A tyrosine on a strand near the end of the chain lies at the heart of this binding site, flanked in sequence by two arginines and close to a leucine and a lysine. The target is a DUF2917 domain-containing protein from Xanthomonadales, possibly one domain of it, and the binder is a 120-residue nanobody. Every structure and every effect on binding described here is computed, not measured.

Target sequence: MGLSDAPIASRAKGTISGWEPGTEFSLENGQVWKVLKGKLRLDSPRESPEIRVVPGIAGRWFLEVDPELPKARVYRID

Starting nanobody: QVQLQESGGGLVQPGGSLRLSCTASESILSFDSVGWYRQISGKERELVARIIIGDDFADYSDSVKGRFTITRDNTKNTVYLQMNSLKRGDTAVYYCNAARFTPASANKIWGQGTQVTVSS

Structure prediction before any mutation:
């Protein structure tokens, strides 16, 4: 992926109950992101949630399902 | 126009080894990922292994973990797939792939494919 300062906002397809390394997030914008690091179980499933993929340091990307919860480190695979 | 040239396919017995090579016409560091997919006859093309360039991370399908190793030589713009302990189920056309992403699109480049046949 080229360098970008801007977060990417989209709805996720389907239900998110959590994630772990290897989890794939298919987004309505056509992008697919895969979890490199991070594991989280949500206390309740989120149906087609609005999510953000945000840039971090050193060219890393993080997927945010909820701004108050830890993010998943992700890479794009579509 | 970027081109990918594969080599190293062939006929091998079960339990044998092959090494595939894929040379790009430009620096592989310019891509977000480089790797290998395969198409088993009658099935859709599937991931085998890829290097996520920015993370320096090798992503393997479960079916090849522990048997296949993807590596690269940046000075030769070449990606290698070492295939050990080959099984009849690994018979497929193997395609080199490179991907470059923008927010709006994915630009994917494919090689022509190389046949790997595992048979006694």
């Amino acid at each position: 992926m080229g360098l970008s300062d801007a977060p990417i906002a989209s709805r996720a397809k389907g239900t998110i109950s959590g994630w772990e390394p290897g989890t794939e997030f298919s987004l309505e914008n056509g992008q697919v992101w895969k979890v490199l690091k991070g594991k989280l179980r949500l206390d309740s499933p989120r149906e087609s949630p609005e999510i953000r993929v945000v840039p971090g340091i050193a060219g890393r990307w993080f997927l945010e399902v909820d701004p108050e919860l830890p993010k998943a480190r992700v890479y794009r695979i579509d | 126009q970027v081109q990918l040239q594969e080599s190293g396919g062939g006929l091998v017995q079960p339990g044998g080894s092959l090494r595939l090579s894929c040379t790009a016409s430009e620096s592989i560091l310019s891509f977000d990922s480089v790797g290998w997919y395969r198409q088993i006859s009658g099935k859709e093309r599937e991931l085998v292994a890829r290097i996520i360039i920015g993370d320096d991370f090798a992503d393997y399908s479960d079916s090849v973990k522990g048997r296949f190793t993807i590596t690269r030589d940046n000075t030769k713009n070449t990606v290698y797939l070492q295939m050990n302990s080959l099984k009849r189920g690994d018979t497929a056309v193997y395609y080199c792939n490179a991907a470059r992403f923008t927010p709006a699109s994915a630009n994917k480049i494919w090689g022509q494919g190389t046949q790997v046949t595992v048979s006694s």

Numbering runs sequentially along each chain, without an antibody scheme. At the start, the binder's CDR2 loop covers target Tyr75 and Leu36 and forms salt bridges to Lys34 and Arg73. Its CDR3 runs along the target's final residues, Arg76 to Asp78, and Asp32 in CDR1 hydrogen-bonds to the backbone of target Met1. Each step alters the parent sequence, the best design up to that point.

## Step 1: Position 54

With alanine in place of Gly54 in CDR2, the modelled interaction gets stronger. Glycine makes no steady contact, whereas alanine packs against target Gly59. A methyl group probably suits this spot because the target's glycine leaves room for close approach. Ala54 enters the parent sequence.

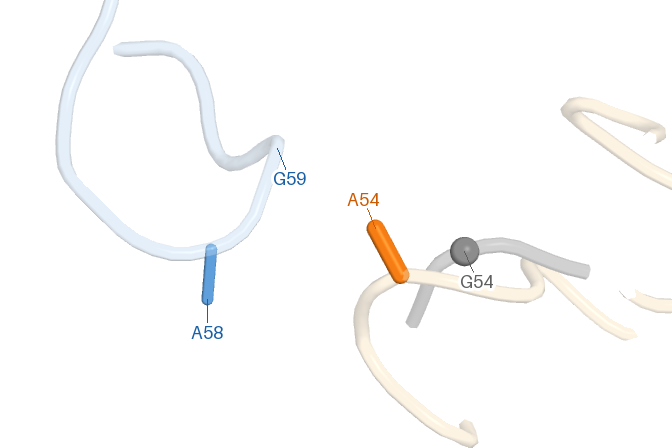
Alanine in place of Gly54 near target Ala58 and Gly59, with the old residue gray, the new one orange and the target blue. Throughout, dashed lines are the polar contacts of just the one model drawn; some don't hold up in repeat predictions, and the text doesn't count them.

## Step 2: Position 103

Arginine in place of Pro103 in CDR3 is inferior by the score. Proline's backbone hydrogen-bonds to target Gln31, while arginine instead reaches target Ala6 and Pro7. Binder Asp59 gains packing on target Tyr75, but Phe101 loses target Ile77 and Ser105 loses its backbone bond to target Arg76. The rigid proline may hold CDR3 in shape, and it stays.

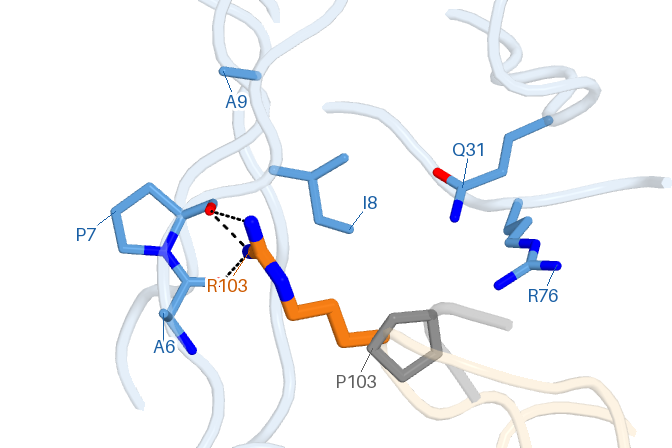
Arginine in place of Pro103, with target Ala6, Pro7, Gln31 and Arg76.

## Step 3: Positions 32 and 50

Tyrosine in place of Asp32, together with threonine in place of Arg50, is strongly disfavored by the calculation. No reliable binding arrangement emerges. In the parent sequence, Asp32 now lacks a steady contact, while Arg50 in CDR2 packs against target Ile77 despite lying near the like charge of target Lys34. Either swap could be responsible, and neither is kept.

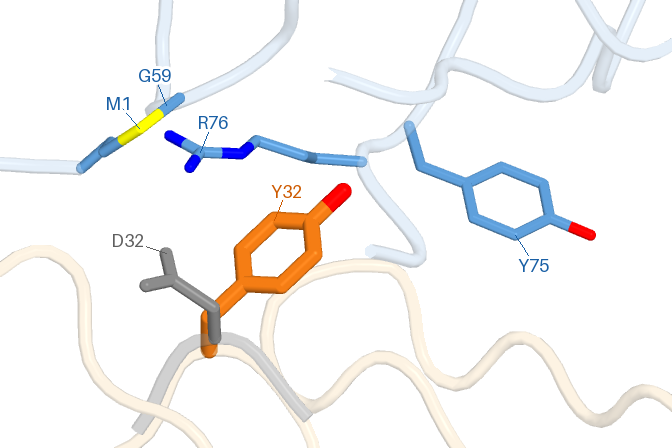
Tyrosine in place of Asp32, overlaid on the earlier pose, near target Met1, Gly59, Tyr75 and Arg76.

## Step 4: Positions 54 and 101

The modelled interaction weakens with methionine in place of Ala54 and tyrosine in place of Phe101. Methionine touches target Ala58 as well as Gly59. Phenylalanine, in CDR3, lies against target Arg76, Ile77 and Asp78, and tyrosine retains only the two charged neighbors. Losing the greasy isoleucine contact may matter, but the swaps cannot be judged separately. Both are dropped.

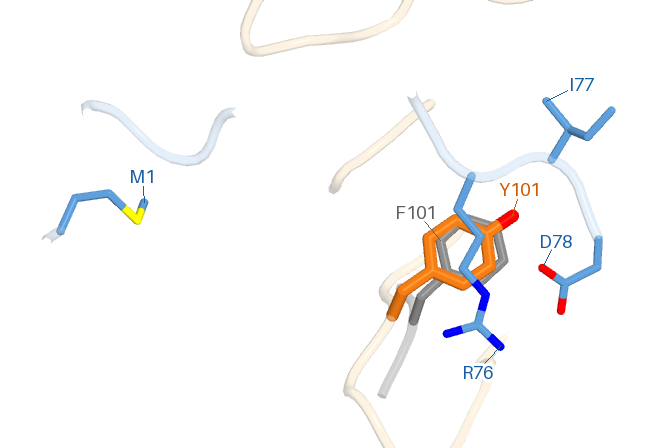
Tyrosine in place of Phe101, beside target Arg76, Ile77 and Asp78.

## Step 5: Positions 52 and 102

A variant with tyrosine in place of Ile52 and glutamate in place of Thr102 is far inferior by the score. The nanobody docks differently. Ile52's packing on target Tyr75 gives way to contacts with Pro70 and Lys71, and position 102 trades its backbone bond to target Arg76 for a glancing touch on Lys39. Added bulk or added charge could upset the original fit, so the parent sequence stands.

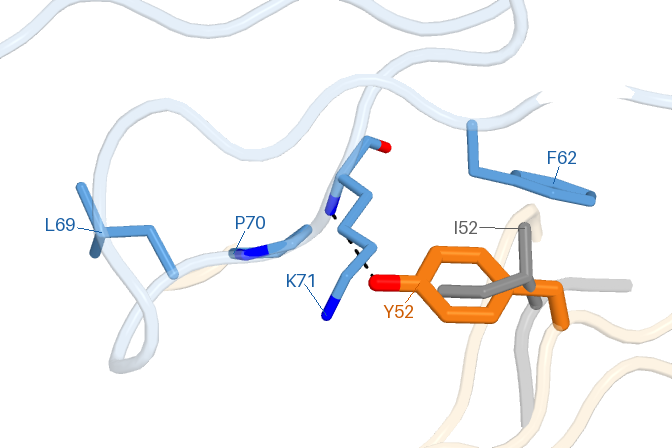
Tyrosine in place of Ile52, with the old binder overlaid on the new pose, near target Phe62, Leu69, Pro70 and Lys71.

## Step 6: Position 57

Histidine in place of Phe57 in CDR2 leaves the score about level. Both rings rest on target Leu36 and Tyr75, which suggests that a flat ring serves here even when smaller and more polar. Phenylalanine is retained.

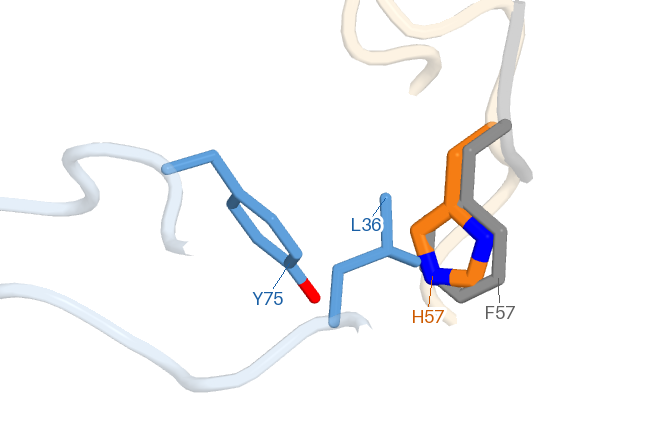
Histidine in place of Phe57, with target Leu36 and Tyr75.

## Step 7: Position 101

The calculation disfavors arginine in place of Phe101. Arginine still packs on target Arg76 and Ile77 and hydrogen-bonds to the backbone of Asp78, but the binder shifts. Its Ala54 leaves target Gly59 for a backbone bond to Arg60, while its Ile52 and Pro103 pick up target Leu36 and Ile8. A flexible, charged chain seems a poorer seat than the ring, and the extra contacts do not rescue the swap.

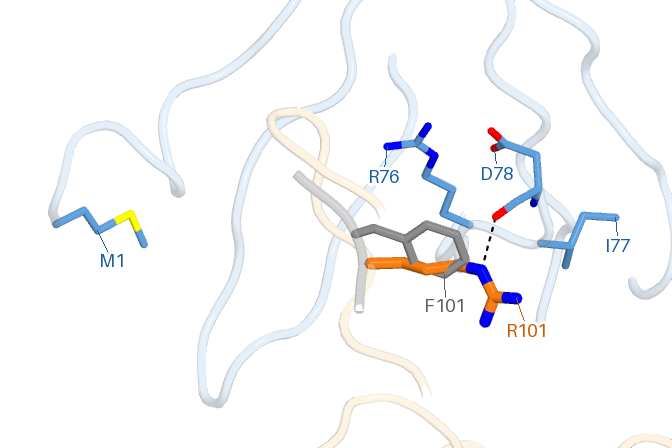
Arginine in place of Phe101, with target Arg76, Ile77 and Asp78.

## Step 8: Positions 32 and 54

With glycine in place of both Asp32 and Ala54, the modelled interaction becomes much weaker. The complex has no dependable pose, and the pair is discarded. This variant differs from the starting nanobody, which does dock, only at position 32. Asp32 therefore appears to matter despite its lack of steady contact in the parent sequence, perhaps by supporting loop shape.

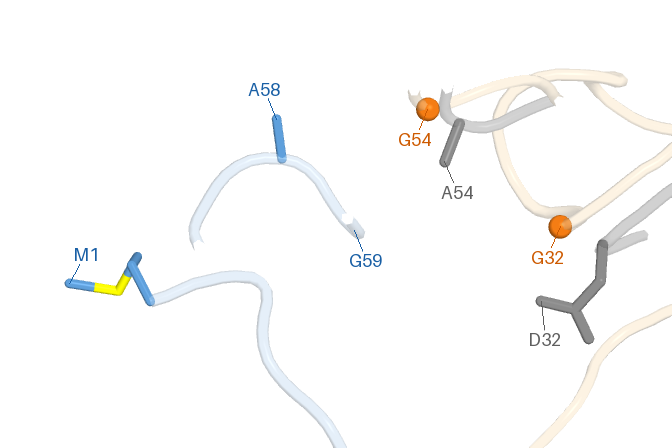
Glycine in place of Asp32 and Ala54, near target Met1, Ala58 and Gly59.

## Step 9: Position 101

Proline in place of Phe101 proves far inferior by the score. Of phenylalanine's three target partners, only Arg76 remains. Binder Ser105 also loses its backbone bond to that arginine, a loss not offset by a new bond from Ala54 to target Arg60. Proline probably covers too little surface and bends CDR3 out of register. Phe101 remains.

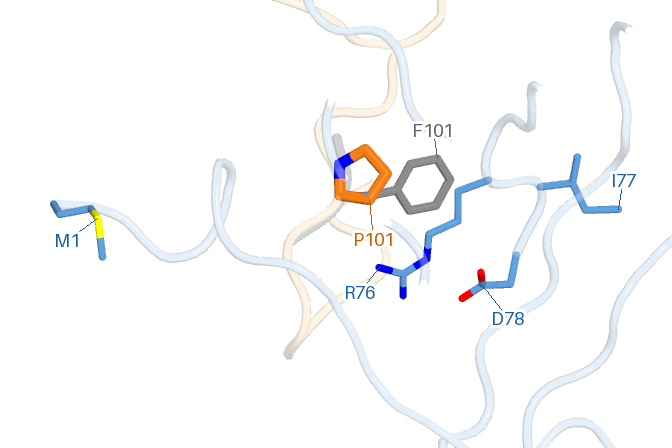
Proline in place of Phe101, with target Arg76, Ile77 and Asp78.

## Step 10: Positions 50 and 101

The calculation strongly disfavors glutamine in place of both Arg50 and Phe101. It finds no convincing placement for the nanobody. Both original side chains pack on target Ile77, so the pair may strip that hydrophobic residue of its cover, though their shares are unknown. Neither swap is adopted.

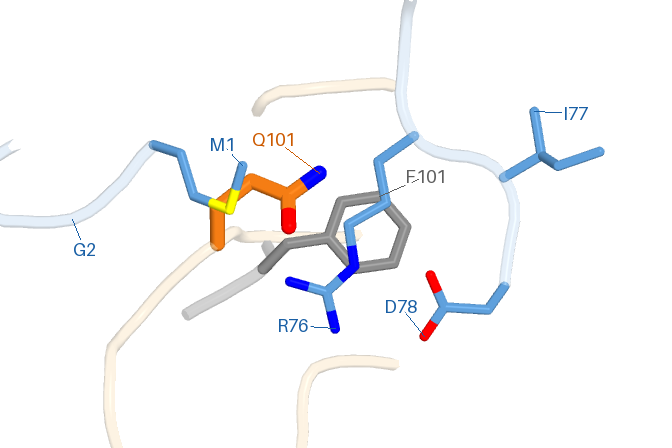
Glutamine in place of Phe101, overlaid on the earlier pose, near target Arg76, Ile77 and Asp78.

## Step 11: Position 59

Putting leucine in place of Asp59 in CDR2 greatly weakens the modelled interaction. Aspartate forms a salt bridge with target Lys34 and a hydrogen bond with Tyr75. Leucine's side chain can do neither, and the pose becomes uncertain. This single swap suggests that the carboxylate is an anchor, and Asp59 is preserved.

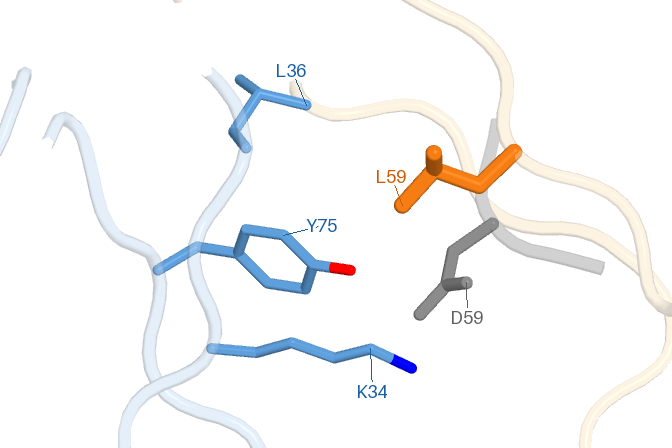
Leucine in place of Asp59, with target Lys34, Leu36 and Tyr75.

## Step 12: Position 55

Glutamate in place of Asp55 in CDR2 is superior by the score. Aspartate packs on target Leu36 and pairs with both Arg60 and Arg73. Glutamate keeps Leu36 and Arg73 but gives up Arg60, while binder Asp59 gains packing on target Tyr75. The longer chain may reach Arg73 with better geometry, outweighing the lost salt bridge. Glu55 joins the parent sequence.

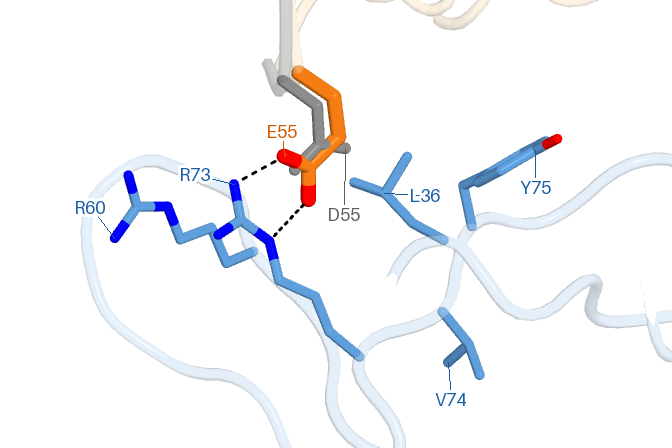
Glutamate in place of Asp55, with target Leu36, Arg60, Arg73 and Tyr75.

## Step 13: Position 102

The modelled interaction is essentially unchanged with serine in place of Thr102. The hydrogen bond to target Arg76 comes from the binder's backbone and survives, so threonine's methyl appears dispensable. With no gain, threonine stays.

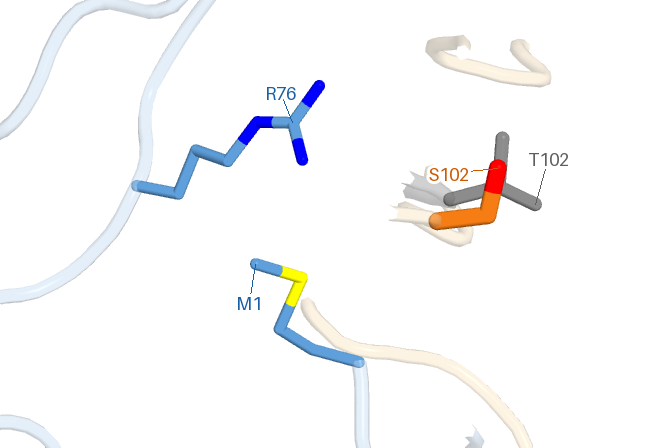
Serine in place of Thr102, near target Met1 and Arg76.

## Step 14: Position 108

Arginine in place of Lys108 in CDR3 scores about the same. Lysine hydrogen-bonds to the backbone of target Asp78, and arginine adds the backbone of Ile77. Either positive group seems adequate beside the target's acidic chain end, and lysine is kept.

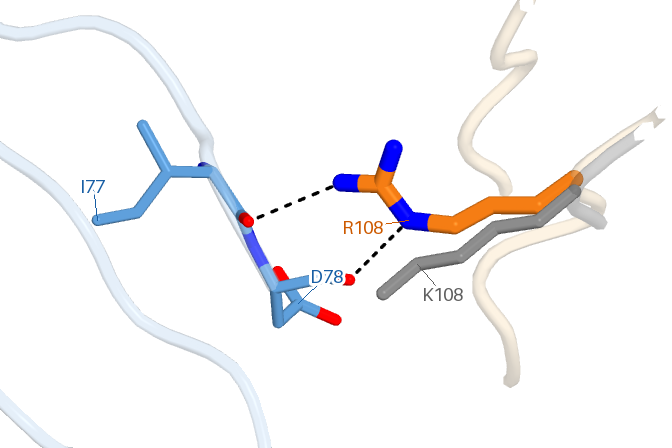
Arginine in place of Lys108, with target Ile77 and Asp78.

## Step 15: Position 55

Alanine in place of Glu55 is heavily disfavored by the calculation. The short side chain only grazes target Leu36 and Arg73, giving up both the packing and the salt bridge. Together with the aspartate comparison, this suggests a need for both reach and negative charge. Glu55 stays.

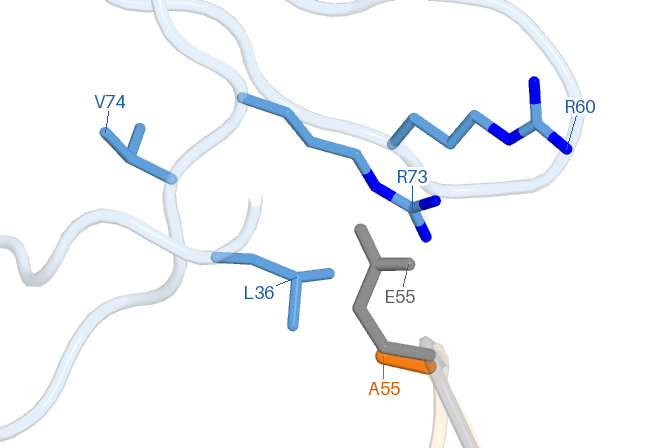
Alanine in place of Glu55, with target Leu36, Arg60 and Arg73.

## Step 16: Position 103

With leucine in place of Pro103, the modelled interaction gets weaker. Leucine packs on target Ile8, but the backbone bond to target Gln31 disappears, as it does with arginine. Two very different side chains share that loss, supporting a shaping role for proline, which is retained.

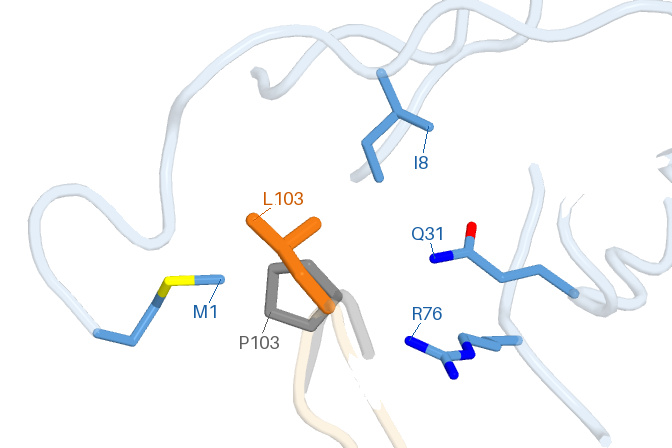
Leucine in place of Pro103, with target Ile8, Gln31 and Arg76.

## Step 17: Positions 104 and 106

The calculation favors aspartate in place of Ala104 combined with serine in place of Ala106, both in CDR3. Position 104 has no steady contact before or after. Ala106 only brushes target Arg76 and Asp78, whereas serine hydrogen-bonds to the backbone of Asp78. That bond is a plausible cause, but aspartate could also help through loop shape or charge. Both are carried forward.

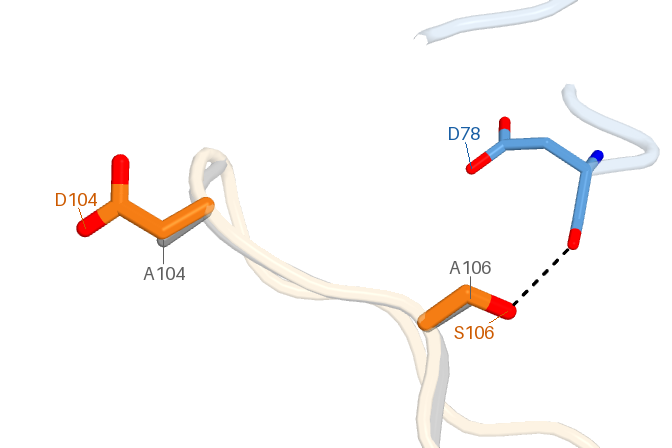
Serine in place of Ala106 and aspartate in place of Ala104, with target Asp78.

## What this target wants

The best design carries Ala54, Glu55, Asp104 and Ser106. It is far superior to the starting nanobody by the score, and its interface is predicted with confidence.

Final nanobody: QVQLQESGGGLVQPGGSLRLSCTASESILSFDSVGWYRQISGKERELVARIIIAEDFADYSDSVKGRFTITRDNTKNTVYLQMNSLKRGDTAVYYCNAARFTPDSSNKIWGQGTQVTVSS

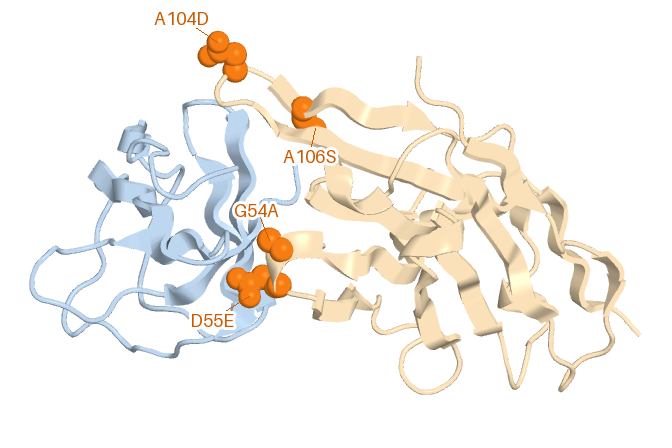
The final complex, with the target pale blue, the binder pale orange and side chains that differ from the start as orange spheres.

In CDR2, the predictions favor two acids, Asp59 against target Lys34 and Tyr75, and Glu55 against target Arg73 and Leu36. Between them, binder Ile52 and a ring at position 57 cover target Tyr75, while alanine at 54 fits against target Gly59.

In CDR3, they favor phenylalanine at 101 across the target's last three residues, with proline at 103 and backbone bonds from positions 102 and 105 to target Arg76. Threonine or serine serves at 102, and lysine or arginine at 108. Ser106, bonding to target Asp78, is favored in company with Asp104.

The predictions argue against removing either CDR2 acid, replacing Phe101 or Pro103, or putting glycine at 32. Arg50 and Ile52 are safest left alone, although they are only ever changed in paired swaps. Extra contacts with the target's N-terminal stretch do not make up for disturbing these anchors.